# Reading a minibinder interface, mutation by mutation

The target was a bacterial protein annotated as containing a glucose/sorbosone dehydrogenase domain, and its sequence may represent only one domain. Its site was built mostly from loops, with aromatic residues such as W214, F308 and Y352 alongside polar ones such as E70, N132 and R279.

Target sequence: MQGPPPPFPSIRLKSVAKGLKAPLGLFHAGDGTGRLFLVEQRGTIQSLKKGQPLKTPFLDIRDRMTSGGEMGLLGLAFHPAFAQNGRFFVNYTSRAGGLHTVISEFRAAEGADAADARVERILLTIPQPYSNHNGGEIAFGPDGMLYIGMGDGGAANDPHGNGQNLATLLGKMLRIDVDHGEGTAAYGIPPDNPFVGRKNAAPEIWAYGLRNPWRFAFDPVTGWLYAADVGQNAREEIDVIAKGNNYGWNIMEGTICTPGVQSTCDRTGLEPPILDYTRSEGTTVIGGPVYRGRALPALCGAYIYGDFGNGRIWALRYDGRTVTRQQKLLETGRSISSFGEDEQRELYVIDYAGEVLKIVP

Starting sequence of the 81-residue minibinder: MRKKRVYELDVFFEDEDGNDGWLTVIVHVAPDGKATVFFMTGSPGDVDYETLDEVAEEFLETDEDEATVEVDGTEYTVRLR

Predicted complex (target, then binder):
């Protein structure tokens, strides 16, 4: 047995930008430009280049979406070949024809400061029975497929049983092929999705039993998919999402039987979270990335996460079976809505009040 | 005086048909005092998020752990968790 792992480092926050309107995320395009893209809940994507805001938003879709509560422009993913093809994807909420989630594609010309919002290709729409538990994160995996985090559709205790129901896209991690579609379909079904060919199961499903997977991230080194699944009233949880697994919602909240649903419950076939925490630690888990930057070598390989309610930031190490270290890094007192990375994989904190901060030594 | 940026509140309402409910809401308070409900557990029913924002904002201006707030002629009971 090796000695105890080295302690996690002290960290500080350095302000990068202020005055954003309800920011929910920070992304890079992987195109060597160094631009940071800031998602604002009300329907704009702002951009920074070398610390300077550009005058024109990169995307403005306020004319076709709704926001408030958990609704809004919630996710952004650049195609792995964005530098060559200009393709990028968003997750937003719309009321046109009823409340629903839209997953759509836009394009930006090489070097352009803005995409043309009139050129939209809708890939997927998902009806929402309620305005909360929208999920929101989308990201490409190392396999080139688009992963989509979908909440259970809202209300207390998942009253329609969506998380456990394989016939619906709600309460799921979805996995789709944005490069191919059969017939008139705007996207393809990866043939290795776990429920392909199964009667009464949606073929888009990668994993199920989720409540509100607000943020998730892949570790580019291990390929592990971490998801922070926002809890109801008892437990916040972090899961490692594997093909076909059932993460237990609404049967379980974190590591306990869901209060008010079942006083005892059958845990057979349910994948437990790698970590959960109670209201003594926070109210709302916000997932971050696995740190793979250079400025904080003692954090390398650690999964970073925080809490919206109290602004705590933690790191954990996971060995494929158990969490081997977990530590609070900072108490920020901020309303952390998300984390982000630049092209060098250095970390950023997104304060819902309108500030973007870099995590530094 | 209230100093936190985020509060967890329980909000009770009753609609015109006699249906009632509790919501647990996570409320963000901006430096200027504006309140925004962000996360919630229940269904808002006929109550929209702009109304919930106003309910939370008016409640948080009190020093009470529980109070009744009236918005657009409807009463809400609010409790600080």
């Amino acid at each position: 047995m090796q000695g105890p792992p080295p302690p996690f480092p002290s960290i500080r926050l350095k302000s990068v930008a202020k005055g954003l309107k309800a920011p929910l995320g920070l992304f890079h395009a992987g195109d060597g430009t160094g631009r940071l893209f800031l998602v604002e809940q009300r329907g704009t994507i702002q951009s920074l280049k070398k610390g300077q805001p550009l005058k024109t938003p990169f995307l403005d879709i306020r004319d076709r979406m709704t926001s408030g509560g958990e609704m809004g422009l919630l996710g952004l993913a650049f195609h792995p070949a964005f530098a060559q093809n200009g393709r990028f994807f968003v997750n937003y909420t719309s009321r046109a024809g009823g409340l629903h989630t839209v997953i759509s594609e836009f394009r930006a010309a090489e070097g352009a400061d803005a995409a043309d919002a009139r050129v939209e290709r809708i890939l997927l729409t998902i009806p929402q029975p309620y305005s909360n538990h929208n999920g929101g994160e989308i990201a490409f995996g190392p396999d080139g497929m688009l992963y989509i985090g979908m909440g259970d559709g809202g209300a207390a205790n998942d009253p329609h049983g969506n998380g456990q129901n394989l016939a619906t896209l709600l309460g799921k991690m979805l996995r789709i092929d944005v490069d191919h579609g059969e017939g008139t379909a705007a996207y393809g079904i990866p043939p290795d999705n776990p429920f392909v060919g199964r009667k009464n199961a949606a073929p888009e499903i990668w994993a199920y039993g989720l409540r509100n997977p607000w943020r998730f991230a892949f570790d580019p080194v291990t390929g592990w998919l971490y998801a922070a699944d926002v809890g109801q009233n008892a437990r916040e949880e972090i899961d490692v999402i594997a093909k076909g697994n059932n993460y237990g919602w609404n049967i379980m909240e974190g590591t306990i039987c869901t209060p008010g649903v079942q006083s005892t419950c059958d845990r057979t076939g349910l994948e437990p979270p790698i970590l959960d925490y109670t209201r003594s630690e926070g109210t709302t888990v916000i997932g971050g990335p696995v740190y793979r930057g250079r400025a904080l070598p003692a954090l390398c390989g650690a999964y970073i996460y925080g809490d919206f309610g109290n602004g705590r930031i933690w790191a954990l190490r996971y060995d494929g079976r158990t969490v081997t270290r977990q530590q609070k890094l900072l108490e920020t007192g901020r309303s952390i809505s998300s984390f982000g990375e630049d092209e060098q994989r250095e970390l950023y904190v997104i304060d819902y009040a309108g500030e973007v901060l870099k995590i530094v030594p | 005086m209230r100093k936190k940026r985020v509060y967890e509140l329980d909000v009770f309402f009753e609609d015109e048909d006699g249906n009632d409910g509790w919501l647990t809401v996570i409320v963000h308070v901006a430096p200027d005092g504006k309140a925004t409900v962000f996360f919630m557990t229940g269904s808002p029913g006929d109550v929209d998020y702009e109304t919930l924002d106003e309910v939370a904002e008016e409640f948080l201006e009190t020093d009470e752990d529980e109070a009744t707030v009236e918005v657009d002629g409807t009463e809400y009971t609010v409790r600080l968790r």

Every statement about binding rests on a prediction, with structures and outcomes alike computed rather than measured. A script chose the mutations, all in the binder. Each candidate was compared with the parent sequence, meaning the best design up to that point.

At the start, the binder's third strand lay along the site. Its F38 and F39 packed against the target's aromatic residues, while its backbone formed hydrogen bonds with the target's loops.

## Candidate 1

R5N+F38E greatly reduced predicted binding, and neither mutation was kept. On the binder's third strand, F38 had packed against target L24, G69, W214, F308 and Y352, whereas loop residue R5 only grazed the target. The candidate had no reliable pose. Placing a charged glutamate in such nonpolar surroundings was the likelier cost.

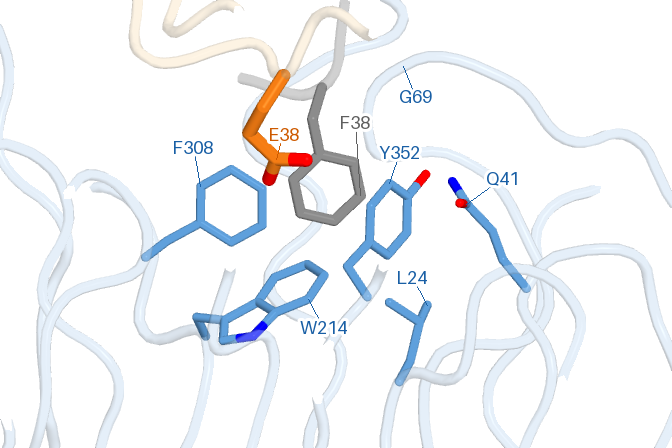
F38E near target L24, W214, F308 and Y352, with the old side chain gray, the new one orange and target residues blue. Dashes in these pictures mark polar contacts in a single prediction; the discussion ignores those that don't recur across predictions.

## Candidate 2

With F38L+G45K, the modelled interaction got stronger, and this became the parent sequence. Leucine retained packing on target F308 and Y352 and the backbone hydrogen bond to E70, but no longer reached L24, G69 or W214. Binder loop position 45 made no stable contact before or after.

Along the strand, binder T36 gained packing on target Y352, and V37 and M40 gained backbone bonds to target G69 and H133, although some contacts from binder positions 41 to 43 disappeared. A smaller hydrophobic side chain may have let the strand settle better, but neither mutation was tested alone.

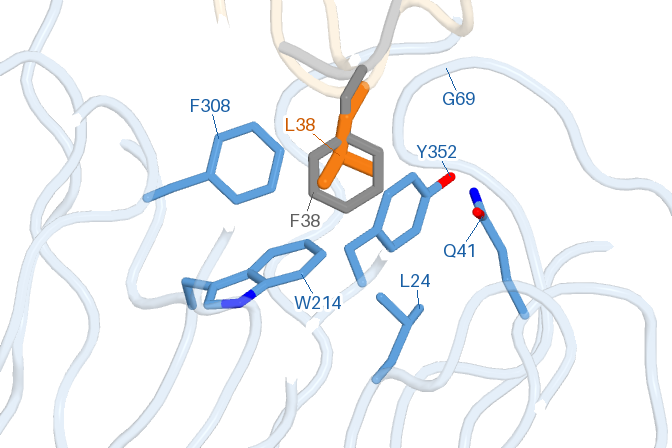
F38L among target L24, W214, F308 and Y352.

## Candidate 3

F39M+Y49R left predicted binding much reduced, and the parent sequence stayed. Binder F39 had packed against target E70, W214, T284 and F308. Y49, on the binder's first helix, had covered target G68, G69, M71 and S131 and hydrogen-bonded to S131. No dependable pose remained. Flexible chains probably substituted poorly for these flat rings, though either loss could have been responsible.

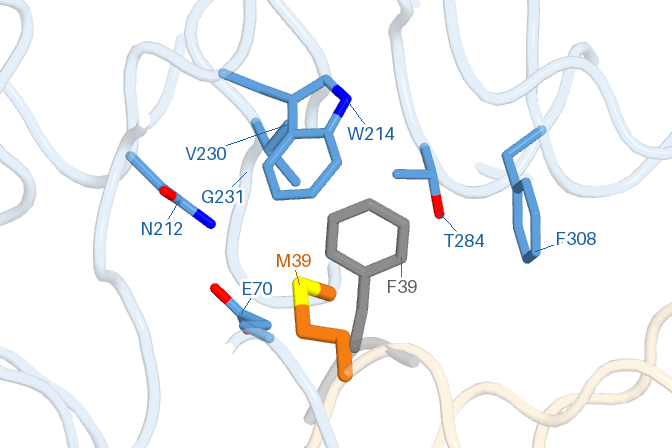
F39M overlaid on the parent's pose, near target E70, W214, T284 and F308.

## Candidate 4

The modelled interaction got far weaker with V6F+E8F, which was discarded. On the binder's first strand, V6 had rested against target F308 and G309, and E8 had formed a salt bridge with target R279. The model could not place the candidate with confidence. Phenylalanine could not supply that salt bridge at position 8 and may have been too bulky at position 6.

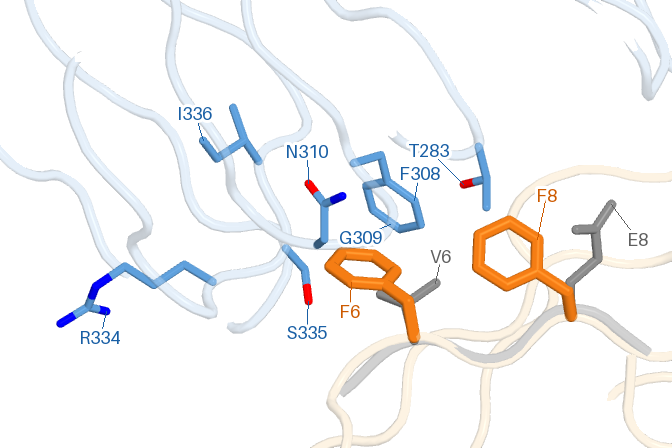
V6F+E8F overlaid on the parent's pose, near target T283, F308, G309 and S335.

## Candidate 5

For F39M+R81L, predicted binding was sharply reduced, so the parent sequence stood. The binding pose was again uncertain. The binder's terminal R81 had only brushed target N233, while F39 had sat against W214 and F308. With a second partner giving the same result, F39M became the stronger suspect, perhaps because methionine lacks a rigid aromatic face.

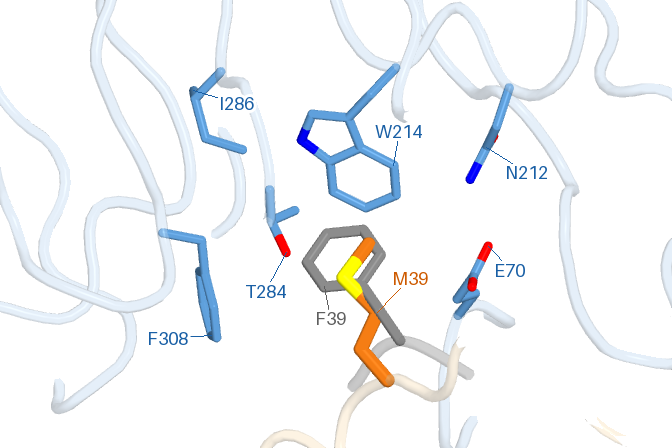
F39M beside target E70, W214, I286 and F308.

## Candidate 6

E8D+T41Y made the modelled interaction much weaker and was dropped. The shorter aspartate still formed the salt bridge with target R279. On the third strand, binder T41 had hydrogen-bonded to target Q232 and the backbone of A155. Tyrosine lost these bonds, instead packing on Q232 and N233 and bonding to R279. Binder M40 also lost its backbone bond to target H133. The large ring plausibly disturbed a close polar fit.

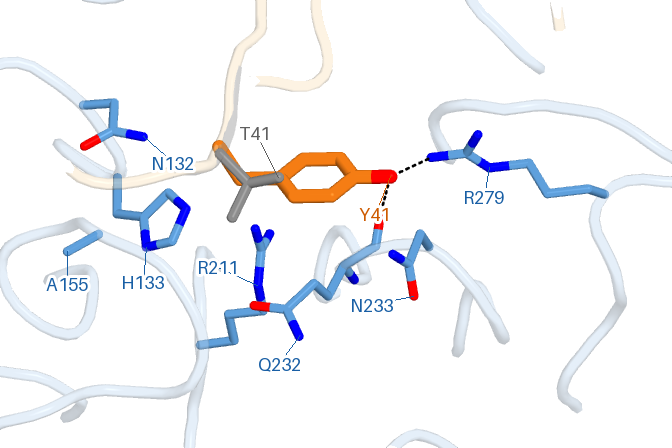
T41Y near target H133, A155, Q232, N233 and R279.

## Candidate 7

Predicted binding was greatly reduced by L38H+F39Y, and both were rejected. The original binder residues had together packed on target W214, F308 and Y352, but the candidate found no convincing pose. Both mutations added polar groups to this hydrophobic patch, where they may have lacked hydrogen-bond partners.

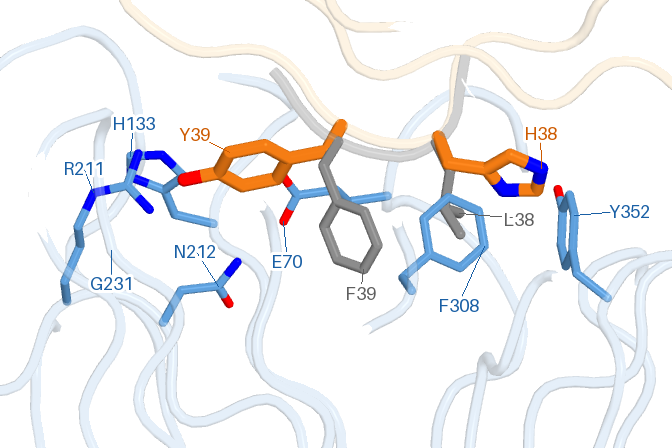
L38H+F39Y overlaid on the parent's pose, near target E70, R211, F308 and Y352.

## Candidate 8

K3R+E8F gave a far weaker modelled interaction, leaving the parent sequence in place. No pose could be trusted. Binder K3 lay in a loop without lasting target contact, and arginine preserved its charge. Suspicion therefore fell on E8F, which removed the acidic partner of target R279.

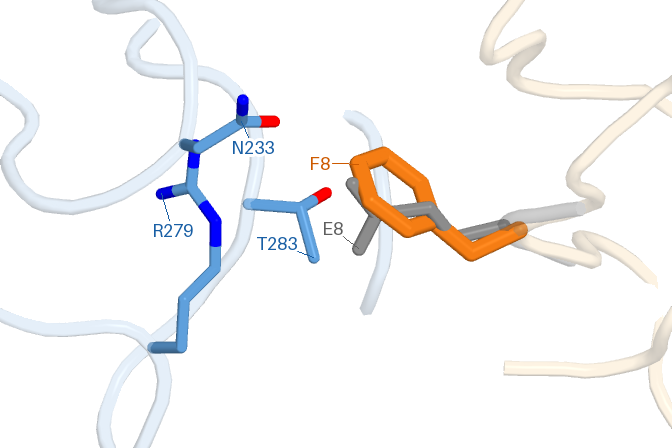
E8F near target N233, R279 and T283.

## Candidate 9

With L38F+Y49F, predicted binding was steeply reduced, and neither was retained. Binder F38 regained contact with target L24, G69 and W214, but the strand lost T36's packing on target Y352 and the bonds from V37 to target G69 and from T41 to target A155. Binder F49 kept the tyrosine's packing but, lacking a hydroxyl, lost the bond to target S131. Wider packing at position 38 seemed to come at its neighbours' expense.

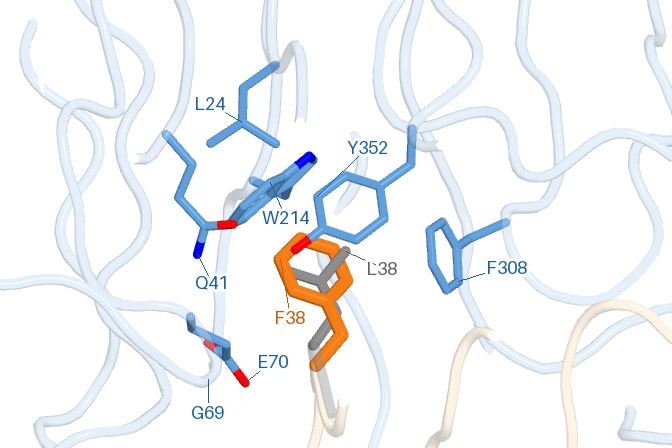
L38F among target L24, G69, W214, F308 and Y352.

## Candidate 10

L23A+P44L improved predicted binding and became the new parent sequence. Position 23, on the binder's second strand, had no persistent target contact in either form. In a binder loop, L44 just brushed target Y130, where proline had made no stable contact. Binder G42 gained a backbone bond to target A155, while V37 lost its bond to target G69. Removing proline may have freed the end of the strand, but the contacts did not clearly explain the gain.

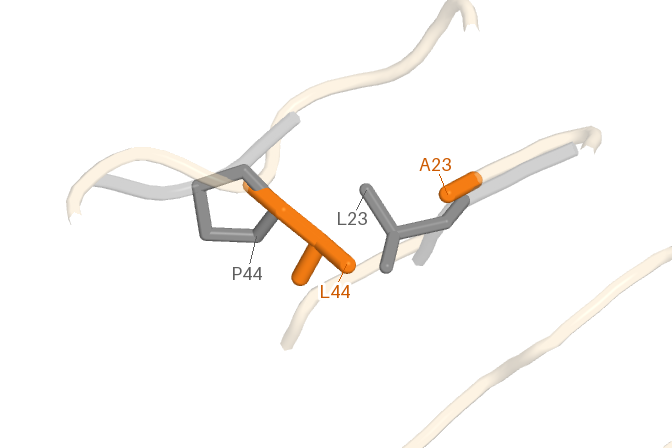
P44L+L23A, with no target residue close enough to be drawn.

## Candidate 11

The modelled interaction became much weaker with E8K+F39Y, so the parent sequence was kept. The candidate could not be positioned reliably. Lysine replaced the binder's salt bridge to target R279 with a potentially repulsive charge, and tyrosine brought a hydroxyl to the position that had packed on target W214 and F308. Either could have done the damage.

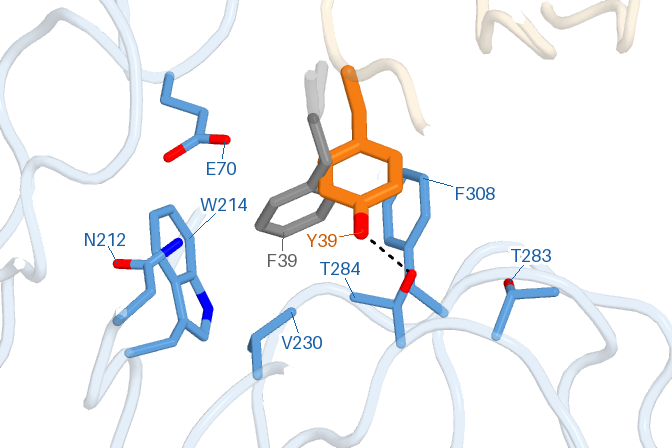
F39Y near target E70, W214, T284 and F308.

## Candidate 12

R5D+V6N reduced predicted binding markedly and was set aside. Binder position 5 remained in marginal contact. V6 had packed on target F308, G309 and S335, whereas asparagine kept only G309. Binder I26 and F39 gained some packing, but M40, T41 and G42 lost hydrogen bonds to target H133, A155 and A156, respectively. Losing valine's compact, branched shape may have shifted the binder.

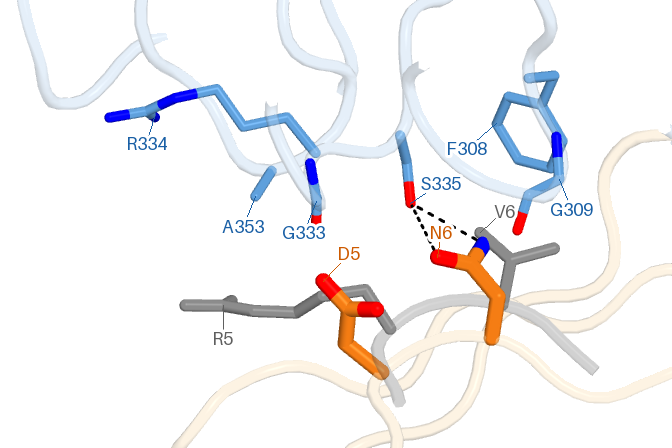
R5D+V6N near target F308, G309, G333 and S335.

## Candidate 13

Under L38A+Y49F, the modelled interaction got weaker, and the parent sequence remained. Binder A38 still touched target F308 but lost Y352 and the backbone bond to E70, suggesting that alanine was too small. F49 again lost the bond to target S131. The drop was milder than in candidate 9, which also carried Y49F, hinting that excess bulk at position 38 cost more, although the parents differed.

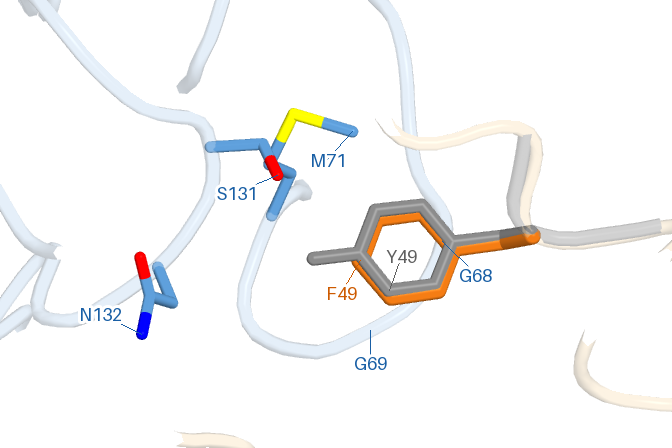
Y49F beside target G68, G69, M71 and S131.

## Candidate 14

L38F+M40F was predicted to bind far more weakly and was not carried forward. Binder F38 again reached target L24, G69 and W214, and T36 again lost target Y352. Its strand neighbour F40 kept packing and backbone bonding with target N132 but lost methionine's backbone bonds to E70 and H133. Binder G42 also lost its bond to target A155. The added rings probably held the strand away from its backbone partners.

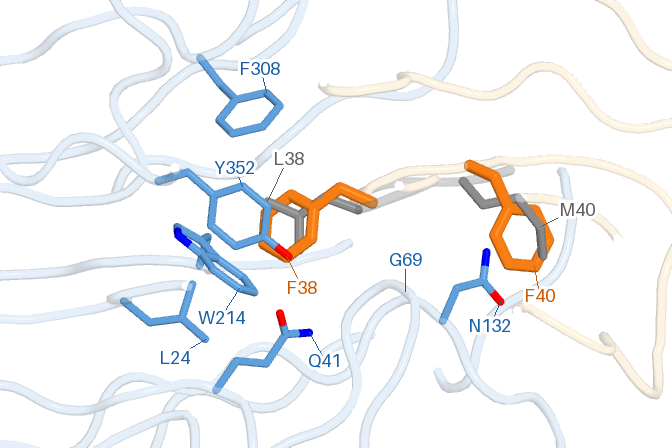
L38F+M40F near target N132, W214, F308 and Y352.

## Candidate 15

V6T+V47N left predicted binding essentially unchanged, so the parent sequence was retained. Threonine, shaped much like valine, still packed on target F308 and G309 and added hydrogen bonds to S335 and the F308 backbone. In a binder loop, V47 had scarcely met target S131, whereas asparagine packed on M71 and S131 and bonded to S131. Binder Y49 lost its own bond to that serine. The new bonds may merely have offset this loss and the cost of shedding water.

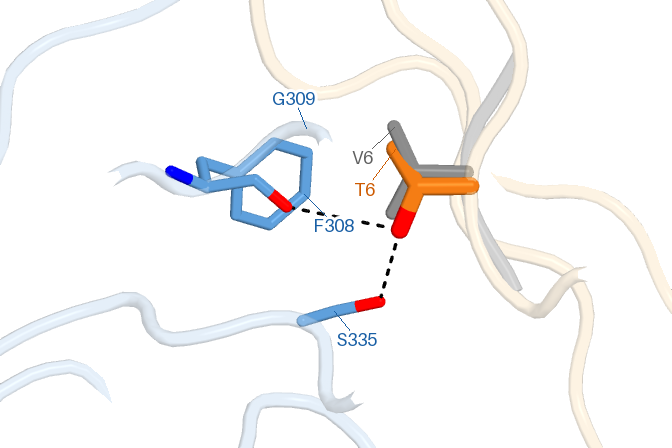
V6T beside target F308, G309 and S335.

## Candidate 16

With R5F+G42A, the modelled interaction got far weaker, and the pair was rejected. Binder position 5 still only skimmed the target. At the end of the third strand, G42 had formed backbone bonds with target A155 and A156, which alanine exchanged for packing on A156 and Q232. Binder T41 swapped its bonds to target A155 and Q232 for backbone bonds to H133 and R211, and M40 lost its bond to H133. Even a methyl group may have been too much for this close approach.

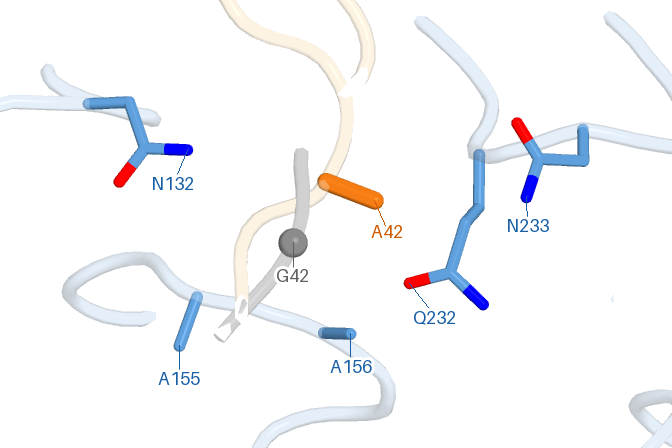
G42A near target N132, A155, A156 and Q232.

## What the predictions favor

The best design was candidate 10, carrying L23A+F38L+P44L+G45K. Its predicted binding was much improved over the start, and its modelled interface was confident.

Final sequence: MRKKRVYELDVFFEDEDGNDGWATVIVHVAPDGKATVLFMTGSLKDVDYETLDEVAEEFLETDEDEATVEVDGTEYTVRLR

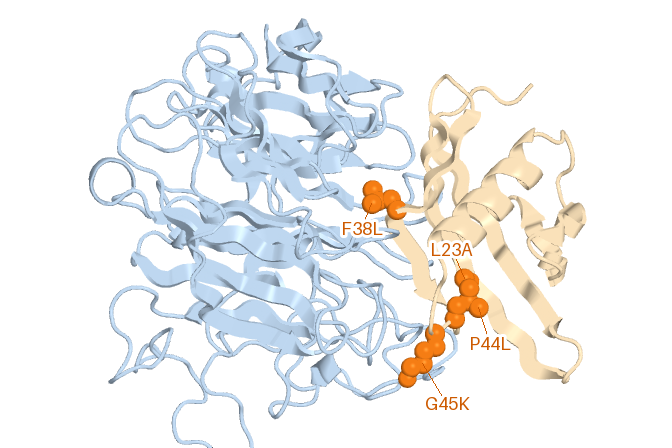
The whole final complex, with the target pale blue, the binder pale orange and side chains that differ from the start as orange spheres.

Because mutations came in pairs, each preference is an inference. The predictions favored a binder whose third strand carried the interface, with a medium hydrophobic leucine at position 38 against target F308 and Y352, and phenylalanine at 39 against W214 and F308. Next came methionine at 40, a small hydrogen-bonding threonine at 41 and glycine at 42, pairing with the target's loops around E70, N132, H133, A155 and A156.

Around that strand, the predictions favored a small branched residue at binder position 6 (valine, with threonine apparently tolerated), glutamate at 8 facing target R279, and tyrosine at 49 over target G68, G69, M71 and S131. Arginine at 5 was also worth keeping, since every candidate replacing it fared poorly despite its marginal contacts.

The changes to avoid were polar, aromatic or very small residues at 38, methionine or tyrosine at 39, added bulk at 6 or at 40 to 42, and loss of the negative charge at 8. Extra side-chain contacts tended not to help predicted binding when the strand gave up hydrogen bonds to make them.